# Reading a Binder Interface, Swap by Swap

The target is a SelT/SelW/SelH family protein from Anaerolineaceae, possibly one domain of it.

Target sequence: MINKLSIEYCVPCQFEKSATDLAAILQDQFGLPKDAITLIPSKKIGTFEVMVNDELIYSKQKSGRLPQPDEIINLILLQKKDRGNG

Starting binder, the first reference: GKSKEEVFKEMGLNEEEGEEFYEQLADMIVEVVKEKGLKSREEIKRWFKRQYSESVGDLAEIVLDEMAQ

Co-folded model of the target and the binder:
Amino acid sequence: MINKLSIEYCVPCQFEKSATDLAAILQDQFGLPKDAITLIPSKKIGTFEVMVNDELIYSKQKSGRLPQPDEIINLILLQKKDRGNG
Amino acid sequence: GKSKEEVFKEMGLNEEEGEEFYEQLADMIVEVVKEKGLKSREEIKRWFKRQYSESVGDLAEIVLDEMAQ
């Protein structure tokens, strides 16, 4: 269950469209209310970081690229399976 | 070419914010050049343009020009 989702992104890098598009896709995919998703603008170069329920699931700093939306969806599904797999 | 201040304006940065971003970019250029083995001004500009944006590529070029002085 997703209680919190945040996307921190570098505004001067022009990552805002990527962040807002990703947020919209995730909101639609998982039926999230608007207050579950937080977009966090940053001026730190290179930032694109996705957190779900206080867990960092994607970091551009580590991967070296912006994520594909399907990639994030799969990471969230894996997170839910790891926690709920009985 | 474009001035540093013109590029900051394109990026939505005021002067203080732009100077901070410039310093962060300068540090990143040093790291990326070492890690990726970039050899020329054009390679560096192209890498930052591709990874971020046209404006970041333009700013990287300005940083390189100022470093060379």

Structures and outcomes alike are computed here, not measured: each verdict is a model's prediction of binding, read from how it scores the interface.

## Helix 2 over Pro12 and Ile45

Give me a call on p.Met11Ser, p.Phe21Ile and p.Gln24Glu, made together on the binder's helices 1 and 2: keep, cut, or indifferent?

Prediction: Cut; binding worsens, and the reference stays. In the reference, Met11 packs on the target's Pro12, Phe21 covers Pro12, Cys13 and Ile45, and Gln24 packs on Ile45 while its side chain hydrogen-bonds to that residue's backbone. With the swaps, the model finds no placement it trusts, so none of the new contacts can be read. A likely reason is that greasy surface shrinks while a neutral amide becomes a charged acid, but the three effects can't be separated.

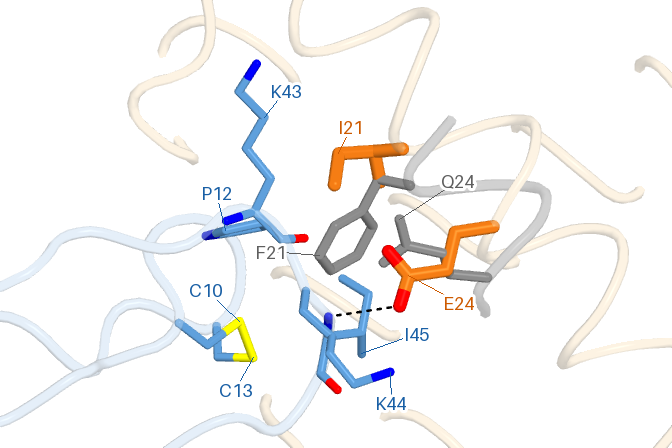
Close-up of p.Phe21Ile and p.Gln24Glu near target residues Cys10, Pro12, Cys13, Lys43, Lys44 and Ile45, with the old side chains gray, the new ones orange and the target's residues blue. These views use one predicted model apiece and draw its polar contacts as dashes; the description keeps to bonds found in a majority of the models.

Does the pair p.Leu25Ile, in helix 2, and p.Ser53Thr, in the loop after helix 3, strengthen how the binder holds onto the target?

Prediction: No, binding gets weaker, and the reference is unchanged. Leu25 rests on the target's Ile45, and Ser53 sits against its Gln14. Neither replacement has a reliable modelled position. Both swaps are mild and both add a branch close to the backbone, which may fit less well; the step doesn't show which one matters.

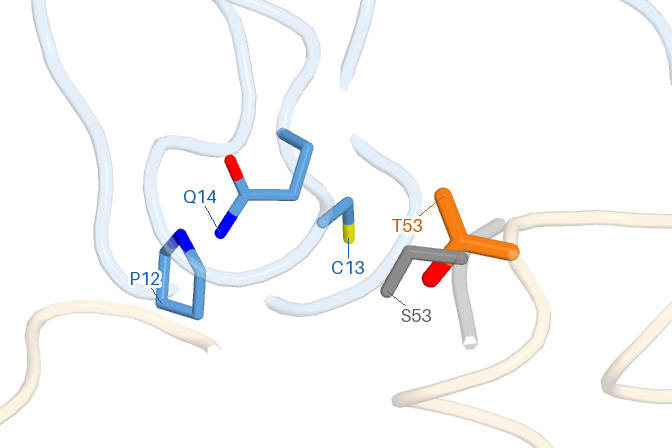
Close-up of p.Ser53Thr with target residues Pro12, Cys13 and Gln14.

## Helix 3 beside Lys60

Is this binder improved by p.Gln51Glu, a single swap in helix 3?

Prediction: It appears so, and the Glu51 design becomes the reference. Gln51 only grazes the target's Phe15, and Glu51 does no more. The visible change is next door, where the binder's Tyr52 gains a hydrogen bond to the target's Lys60. The swap puts a negative charge near a positively charged lysine, which may help, although Glu51 itself shows no salt bridge.

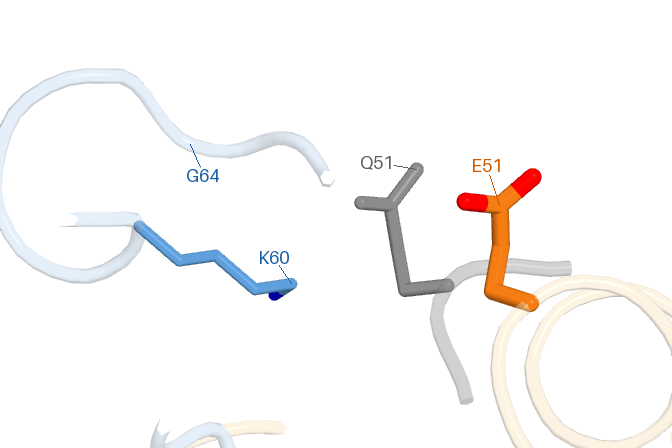
Close-up of p.Gln51Glu with target residues Lys60 and Gly64.

## The first loop at Pro12 and Lys43

Give me a call on p.Leu13Phe, in the loop between helices 1 and 2: keep, cut, or indifferent?

Prediction: Cut; binding worsens, and Leu13 stays in the reference. The contacts barely explain it. Leu13 packs on the target's Pro12 and Lys43, and so does Phe13. Elsewhere, the binder's Ser53 picks up contact with Cys13 while Gln24 loses its packing on Lys44. Perhaps the bulkier ring is harder to seat here, since keeping the same neighbors doesn't guarantee an equally good fit.

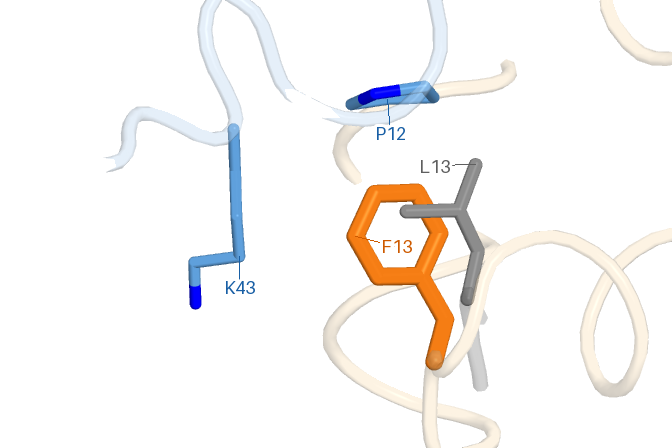
Close-up of p.Leu13Phe with target residues Pro12 and Lys43.

## The aromatic pair and helix 4

Does the set p.Phe21Asp and p.Gln24Phe in helix 2, with p.Tyr52Phe in helix 3, strengthen how the binder holds onto the target?

Prediction: No, binding gets much weaker, and the reference holds. Phe21 packs on the target's Pro12, Cys13 and Ile45; Gln24 packs on Lys44 and Ile45 and hydrogen-bonds to the backbone of Ile45; Tyr52 packs on Cys13 and Phe15 and hydrogen-bonds to Lys60. All three replacements lack a dependable pose. The set puts a charge where a greasy ring sat, and removes both the amide and the hydroxyl, so a poorer chemical match is a fair inference. No single swap can take the blame.

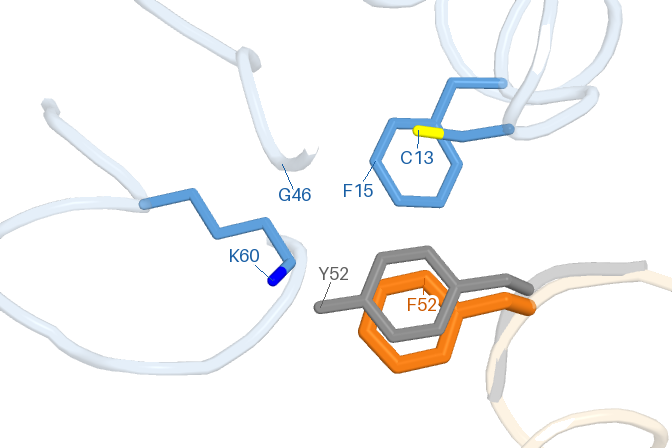
Close-up of p.Tyr52Phe, the variant laid onto the earlier design's pose, with target residues Cys13, Phe15, Gly46 and Lys60.

Is this binder improved by p.Met28Ile in helix 2 together with p.Val56Trp in helix 4?

Prediction: It appears not; binding worsens by a wide margin, and the reference is kept. Met28 packs on the target's Ile45, while Val56 lightly brushes Pro12 and Cys13. After the swaps, neither side chain can be placed with confidence. Trp is far larger than Val and may crowd a spot that had only light contact, but the change at Met28 came with it, so the cause stays open.

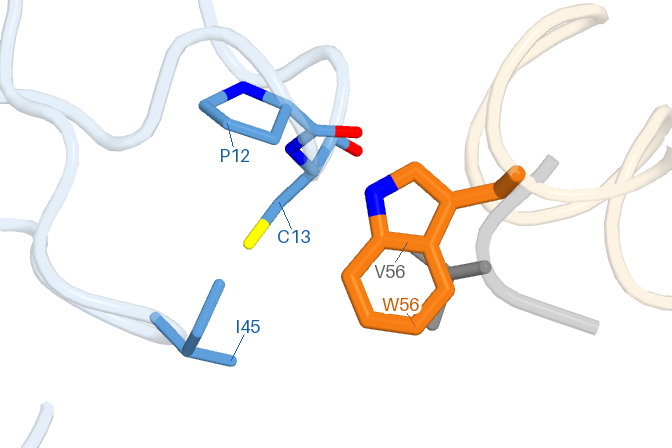
Close-up of p.Val56Trp with target residues Pro12, Cys13 and Ile45.

## The Ile45 edge and the second loop

Give me a call on p.Glu10Asp in helix 1, p.Met28Glu in helix 2 and p.Trp47Tyr in helix 3: keep, cut, or indifferent?

Prediction: Keep; binding improves, and all three swaps enter the reference. Position 10 has no steady target contact before or after. Glu28 still packs on the target's Ile45, as Met28 did, and Tyr47 just reaches Gly64, which Trp47 didn't. The binder's Gln24 gains a side-chain hydrogen bond to the backbone of Lys43. There are losses too: Leu13 and Glu17 no longer pack on Lys43, and Glu17 gives up its salt bridge there. An added acid may suit the lysines around Ile45, though the step can't say which swap helps.

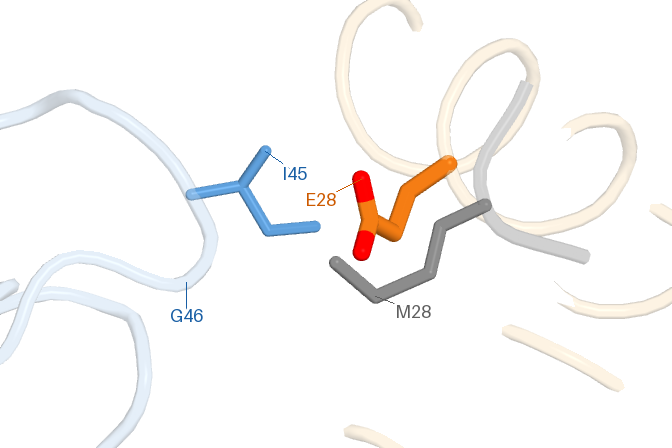
Close-up of p.Met28Glu with target residues Ile45 and Gly46.

Does p.Arg41Lys in helix 3, paired with p.Ser53Ala in the following loop, strengthen how the binder holds onto the target?

Prediction: Yes, it strengthens binding, and both swaps join the reference. Residue 41 makes no steady contact with the target in either form, and Ala53 packs on the target's Gln14 just as Ser53 did. The listed contacts therefore don't explain the gain. At most, they suggest that the serine hydroxyl isn't needed for packing at this position.

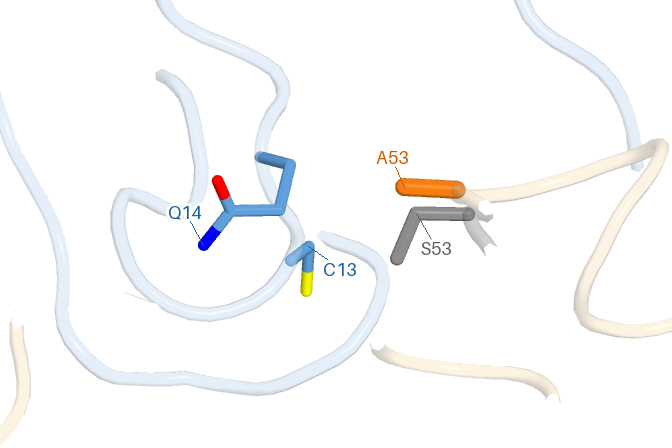
Close-up of p.Ser53Ala with target residues Cys13 and Gln14.

Is this binder improved by p.Glu28Ala, which shortens the recently added side chain in helix 2?

Prediction: It appears not; binding worsens, and Glu28 remains in the reference. Glu28 packs on the target's Ile45, whereas Ala28 hardly reaches it. This is a single swap, so the loss belongs to it. The likely reason is that Ala is too short to cover Ile45, and it also lacks the acid's charge. The step shows that Glu is favored over Ala here, not that Glu is better than the original Met.

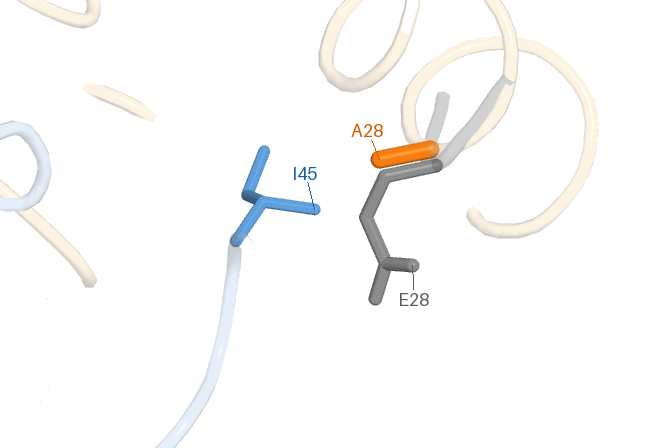
Close-up of p.Glu28Ala with target residue Ile45.

## Phe21 and Tyr52 at the center

Give me a call on p.Phe21Val and p.Tyr52Val, made together in helices 2 and 3: keep, cut, or indifferent?

Prediction: Cut; binding worsens greatly, and the reference keeps both rings. Val21 still packs on the target's Pro12 and Ile45 and touches Lys43, but loses Cys13. Tyr52 had packed on Cys13, Phe15 and Gly46 and bonded to Lys60; Val52 merely skims that area and has no hydrogen bond. New contacts appear elsewhere, including Glu17 on Lys43 and a hydrogen bond from Asp10's backbone to Gln14, while Met11's backbone bond to Gln14 disappears. Two small side chains probably can't fill the space of two rings, and the added contacts don't make up for it.

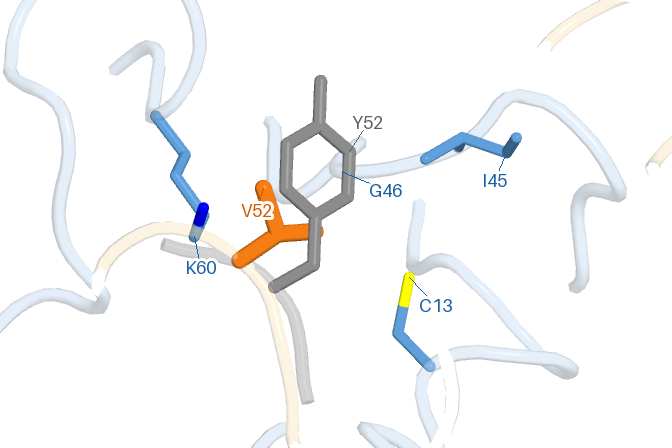
Close-up of p.Tyr52Val, the old binder laid onto the new pose, with target residues Cys13, Ile45, Gly46 and Lys60.

Does p.Phe21Trp, alone in helix 2, strengthen how the binder holds onto the target?

Prediction: No, binding gets far weaker, and Phe21 stays in the reference. Phe21 packs on the target's Pro12, Cys13 and Ile45; Trp21 keeps Pro12, adds Lys43 and loses the other two. The binder's Glu17 regains a salt bridge with Lys43, but Gln24 loses its hydrogen bond to that residue's backbone. With no other swap involved, the inference is that Trp is too large to sit where Phe does.

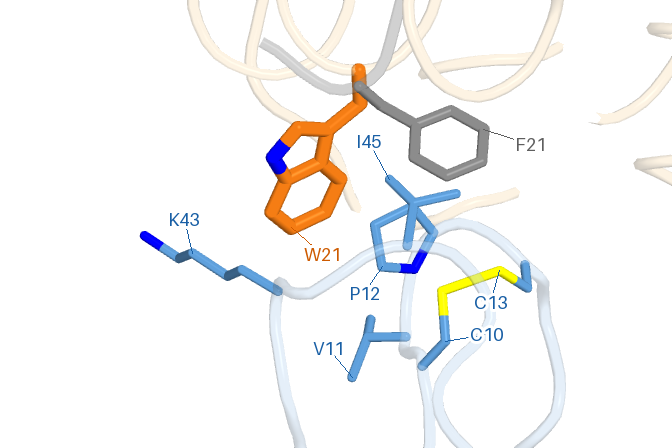
Close-up of p.Phe21Trp with target residues Cys10, Val11, Pro12, Cys13, Lys43 and Ile45.

## Helix 4 at Cys13

Is this binder improved by p.Val56Tyr, a single swap in helix 4?

Prediction: It appears not; binding worsens severely, and Val56 stays in the reference. In the current reference, Val56 packs on the target's Cys13. Tyr56 has no trustworthy position, so its contacts can't be compared. Tyr is both larger and more polar than Val, and a small greasy contact probably has little room for it.

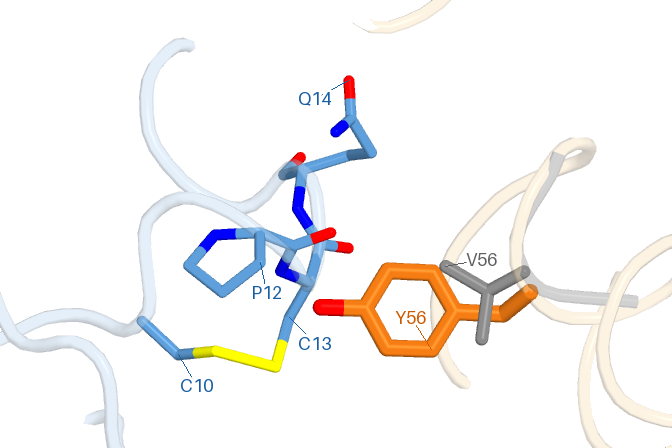
Close-up of p.Val56Tyr, the variant laid onto the earlier design's pose, with target residues Cys10, Pro12, Cys13 and Gln14.

## Around Tyr52 again

Give me a call on p.Glu20Gln in helix 2 with p.Glu51Asp and p.Tyr52Ala in helix 3: keep, cut, or indifferent?

Prediction: Cut; binding falls steeply, and the reference is unchanged. Glu20 only grazes the target's Lys43, and Glu51 lightly touches Phe15, Gly64, Arg65 and Leu66. Tyr52 does more, packing on Cys13, Phe15 and Gly46 and hydrogen-bonding to Lys60. The model can't settle any of the replacements. Ala has neither ring nor hydroxyl, so position 52 is a plausible source of the loss, but the other two swaps may contribute.

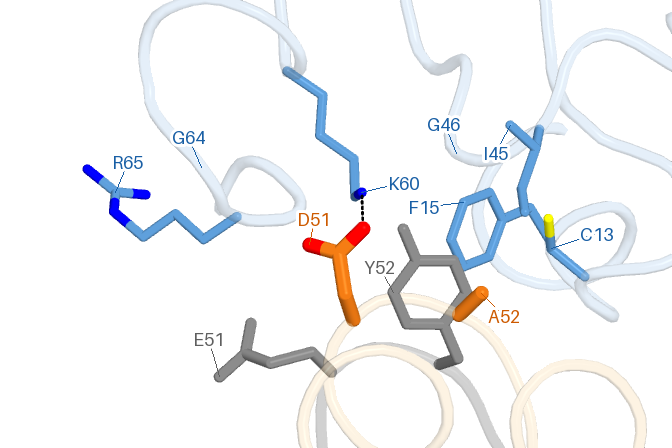
Close-up of p.Tyr52Ala and p.Glu51Asp with target residues Cys13, Phe15, Ile45, Gly46, Lys60, Gly64 and Arg65.

Does the trio p.Phe21Tyr, p.Tyr52His and p.Val56Ile, across helices 2, 3 and 4, strengthen how the binder holds onto the target?

Prediction: No, binding gets much weaker, and the reference stands. Phe21 covers Pro12, Cys13 and Ile45 on the target, Tyr52 packs nearby and bonds to Lys60, and Val56 packs on Cys13. None of the three new side chains has a firm modelled place. Each is a fairly close relative of the old one, yet Tyr21 adds a polar group and His52 loses the phenol. Those changes may upset the match, though the trio can't be untangled.

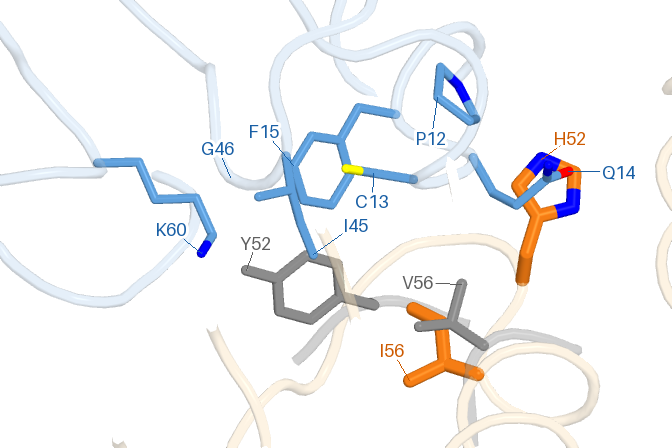
Close-up of p.Tyr52His and p.Val56Ile, the variant laid onto the earlier design's pose, with target residues Pro12, Cys13, Gln14, Phe15, Ile45, Gly46 and Lys60.

Is this binder improved by p.Phe21Trp combined with p.Tyr52Asp in helices 2 and 3?

Prediction: It appears not; binding worsens drastically, and the reference remains. Phe21's packing and Tyr52's mix of packing and hydrogen bonding give way to two side chains without a credible pose. Trp21 is already predicted to be very costly alone. Asp52 could in principle attract Lys60, but it is small and charged and has no ring to cover Cys13 and Phe15. Its own share of the loss isn't isolated.

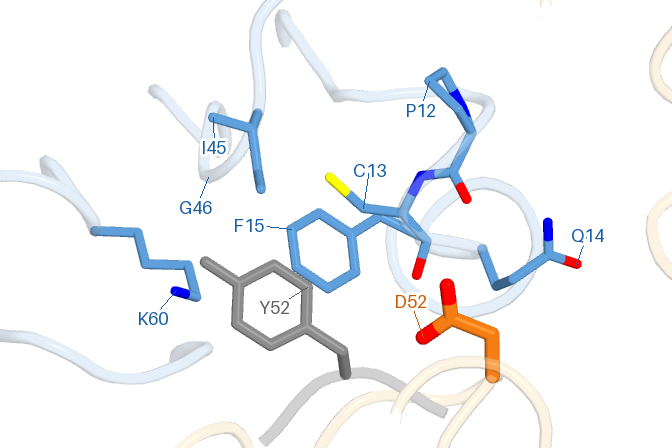
Close-up of p.Tyr52Asp, the variant laid onto the earlier design's pose, with target residues Pro12, Cys13, Gln14, Phe15, Ile45, Gly46 and Lys60.

## The rim at Gln14

Give me a call on p.Met11His in helix 1 and p.Ser55Asn in helix 4: keep, cut, or indifferent?

Prediction: Cut; binding worsens heavily, and the reference is retained. Met11's backbone hydrogen-bonds to the target's Gln14. His11 instead packs on Pro12, and its side chain bonds to Pro12's backbone. Asn55 packs on Gln14, which Ser55 only brushed, and Glu17 regains packing and a salt bridge at Lys43. Against these gains, Met11's bond to Gln14 and Gln24's bond to the backbone of Lys43 are lost. The tally doesn't account for so large a drop; the new polar contacts may come at the cost of a better overall fit.

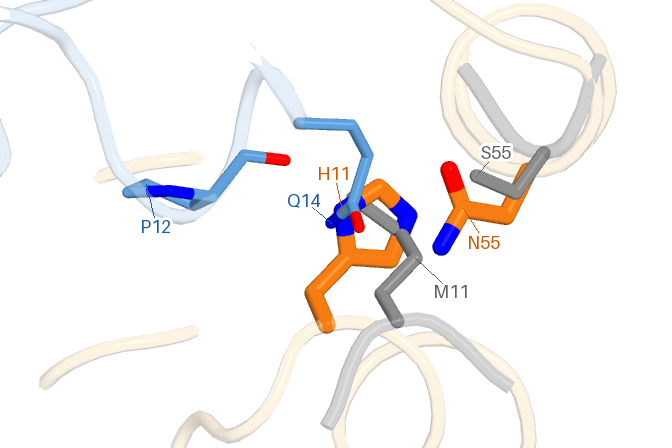
Close-up of p.Met11His and p.Ser55Asn with target residues Pro12 and Gln14.

## The final design

The last reference is the best design overall, predicted to bind far better than the start. It carries p.Glu10Asp, p.Met28Glu, p.Arg41Lys, p.Trp47Tyr, p.Gln51Glu and p.Ser53Ala.

Final binder: GKSKEEVFKDMGLNEEEGEEFYEQLADEIVEVVKEKGLKSKEEIKRYFKREYAESVGDLAEIVLDEMAQ

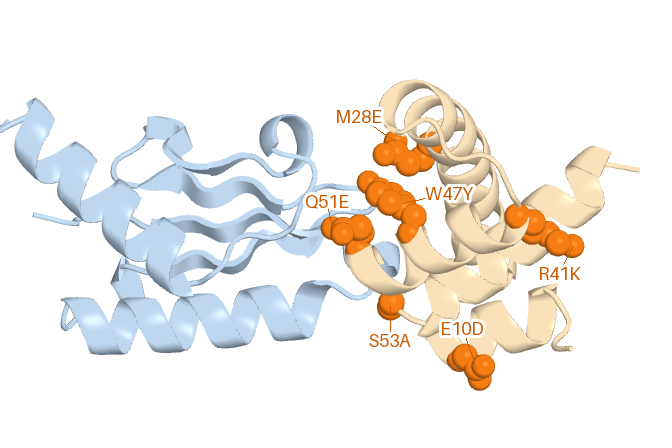
The whole final complex, with the target pale blue, the binder pale orange and the side chains that differ from the start shown as orange spheres.

## What this target wants from a binder

The predictions favor a greasy, well-fitted core against the target's Pro12, Cys13 and Ile45. Position 21 wants Phe: Trp fails there alone, and Ile, Val, Tyr and Asp all fail in company. Position 52 wants Tyr, which offers both a ring for Cys13 and Phe15 and a hydrogen bond to Lys60. Phe, Val, Ala, His and Asp all sit in losing designs, though never as the only swap.

Position 56 favors a small greasy Val on Cys13. Tyr is strongly disfavored alone, while the evidence against Trp and Ile is shared with other swaps. Leu13 is favored over Phe, and Leu25 is worth keeping, with less certainty.

At the Ile45 edge, Gln24 offers a neutral amide that reaches backbone on the target; Glu and Phe appear only in losing groups. Glu28 is favored over Ala. Glu51 is favored over Gln, perhaps because acids suit this lysine-bearing surface. Ala53 works against Gln14, and Met11 is best left alone, although neither was tested by itself.

What to avoid is oversized rings at 21 and 56, or trading the central contacts for new ones at the rim. A regained salt bridge to Lys43 accompanies two of the heavily losing designs, so more contacts do not by themselves predict better binding.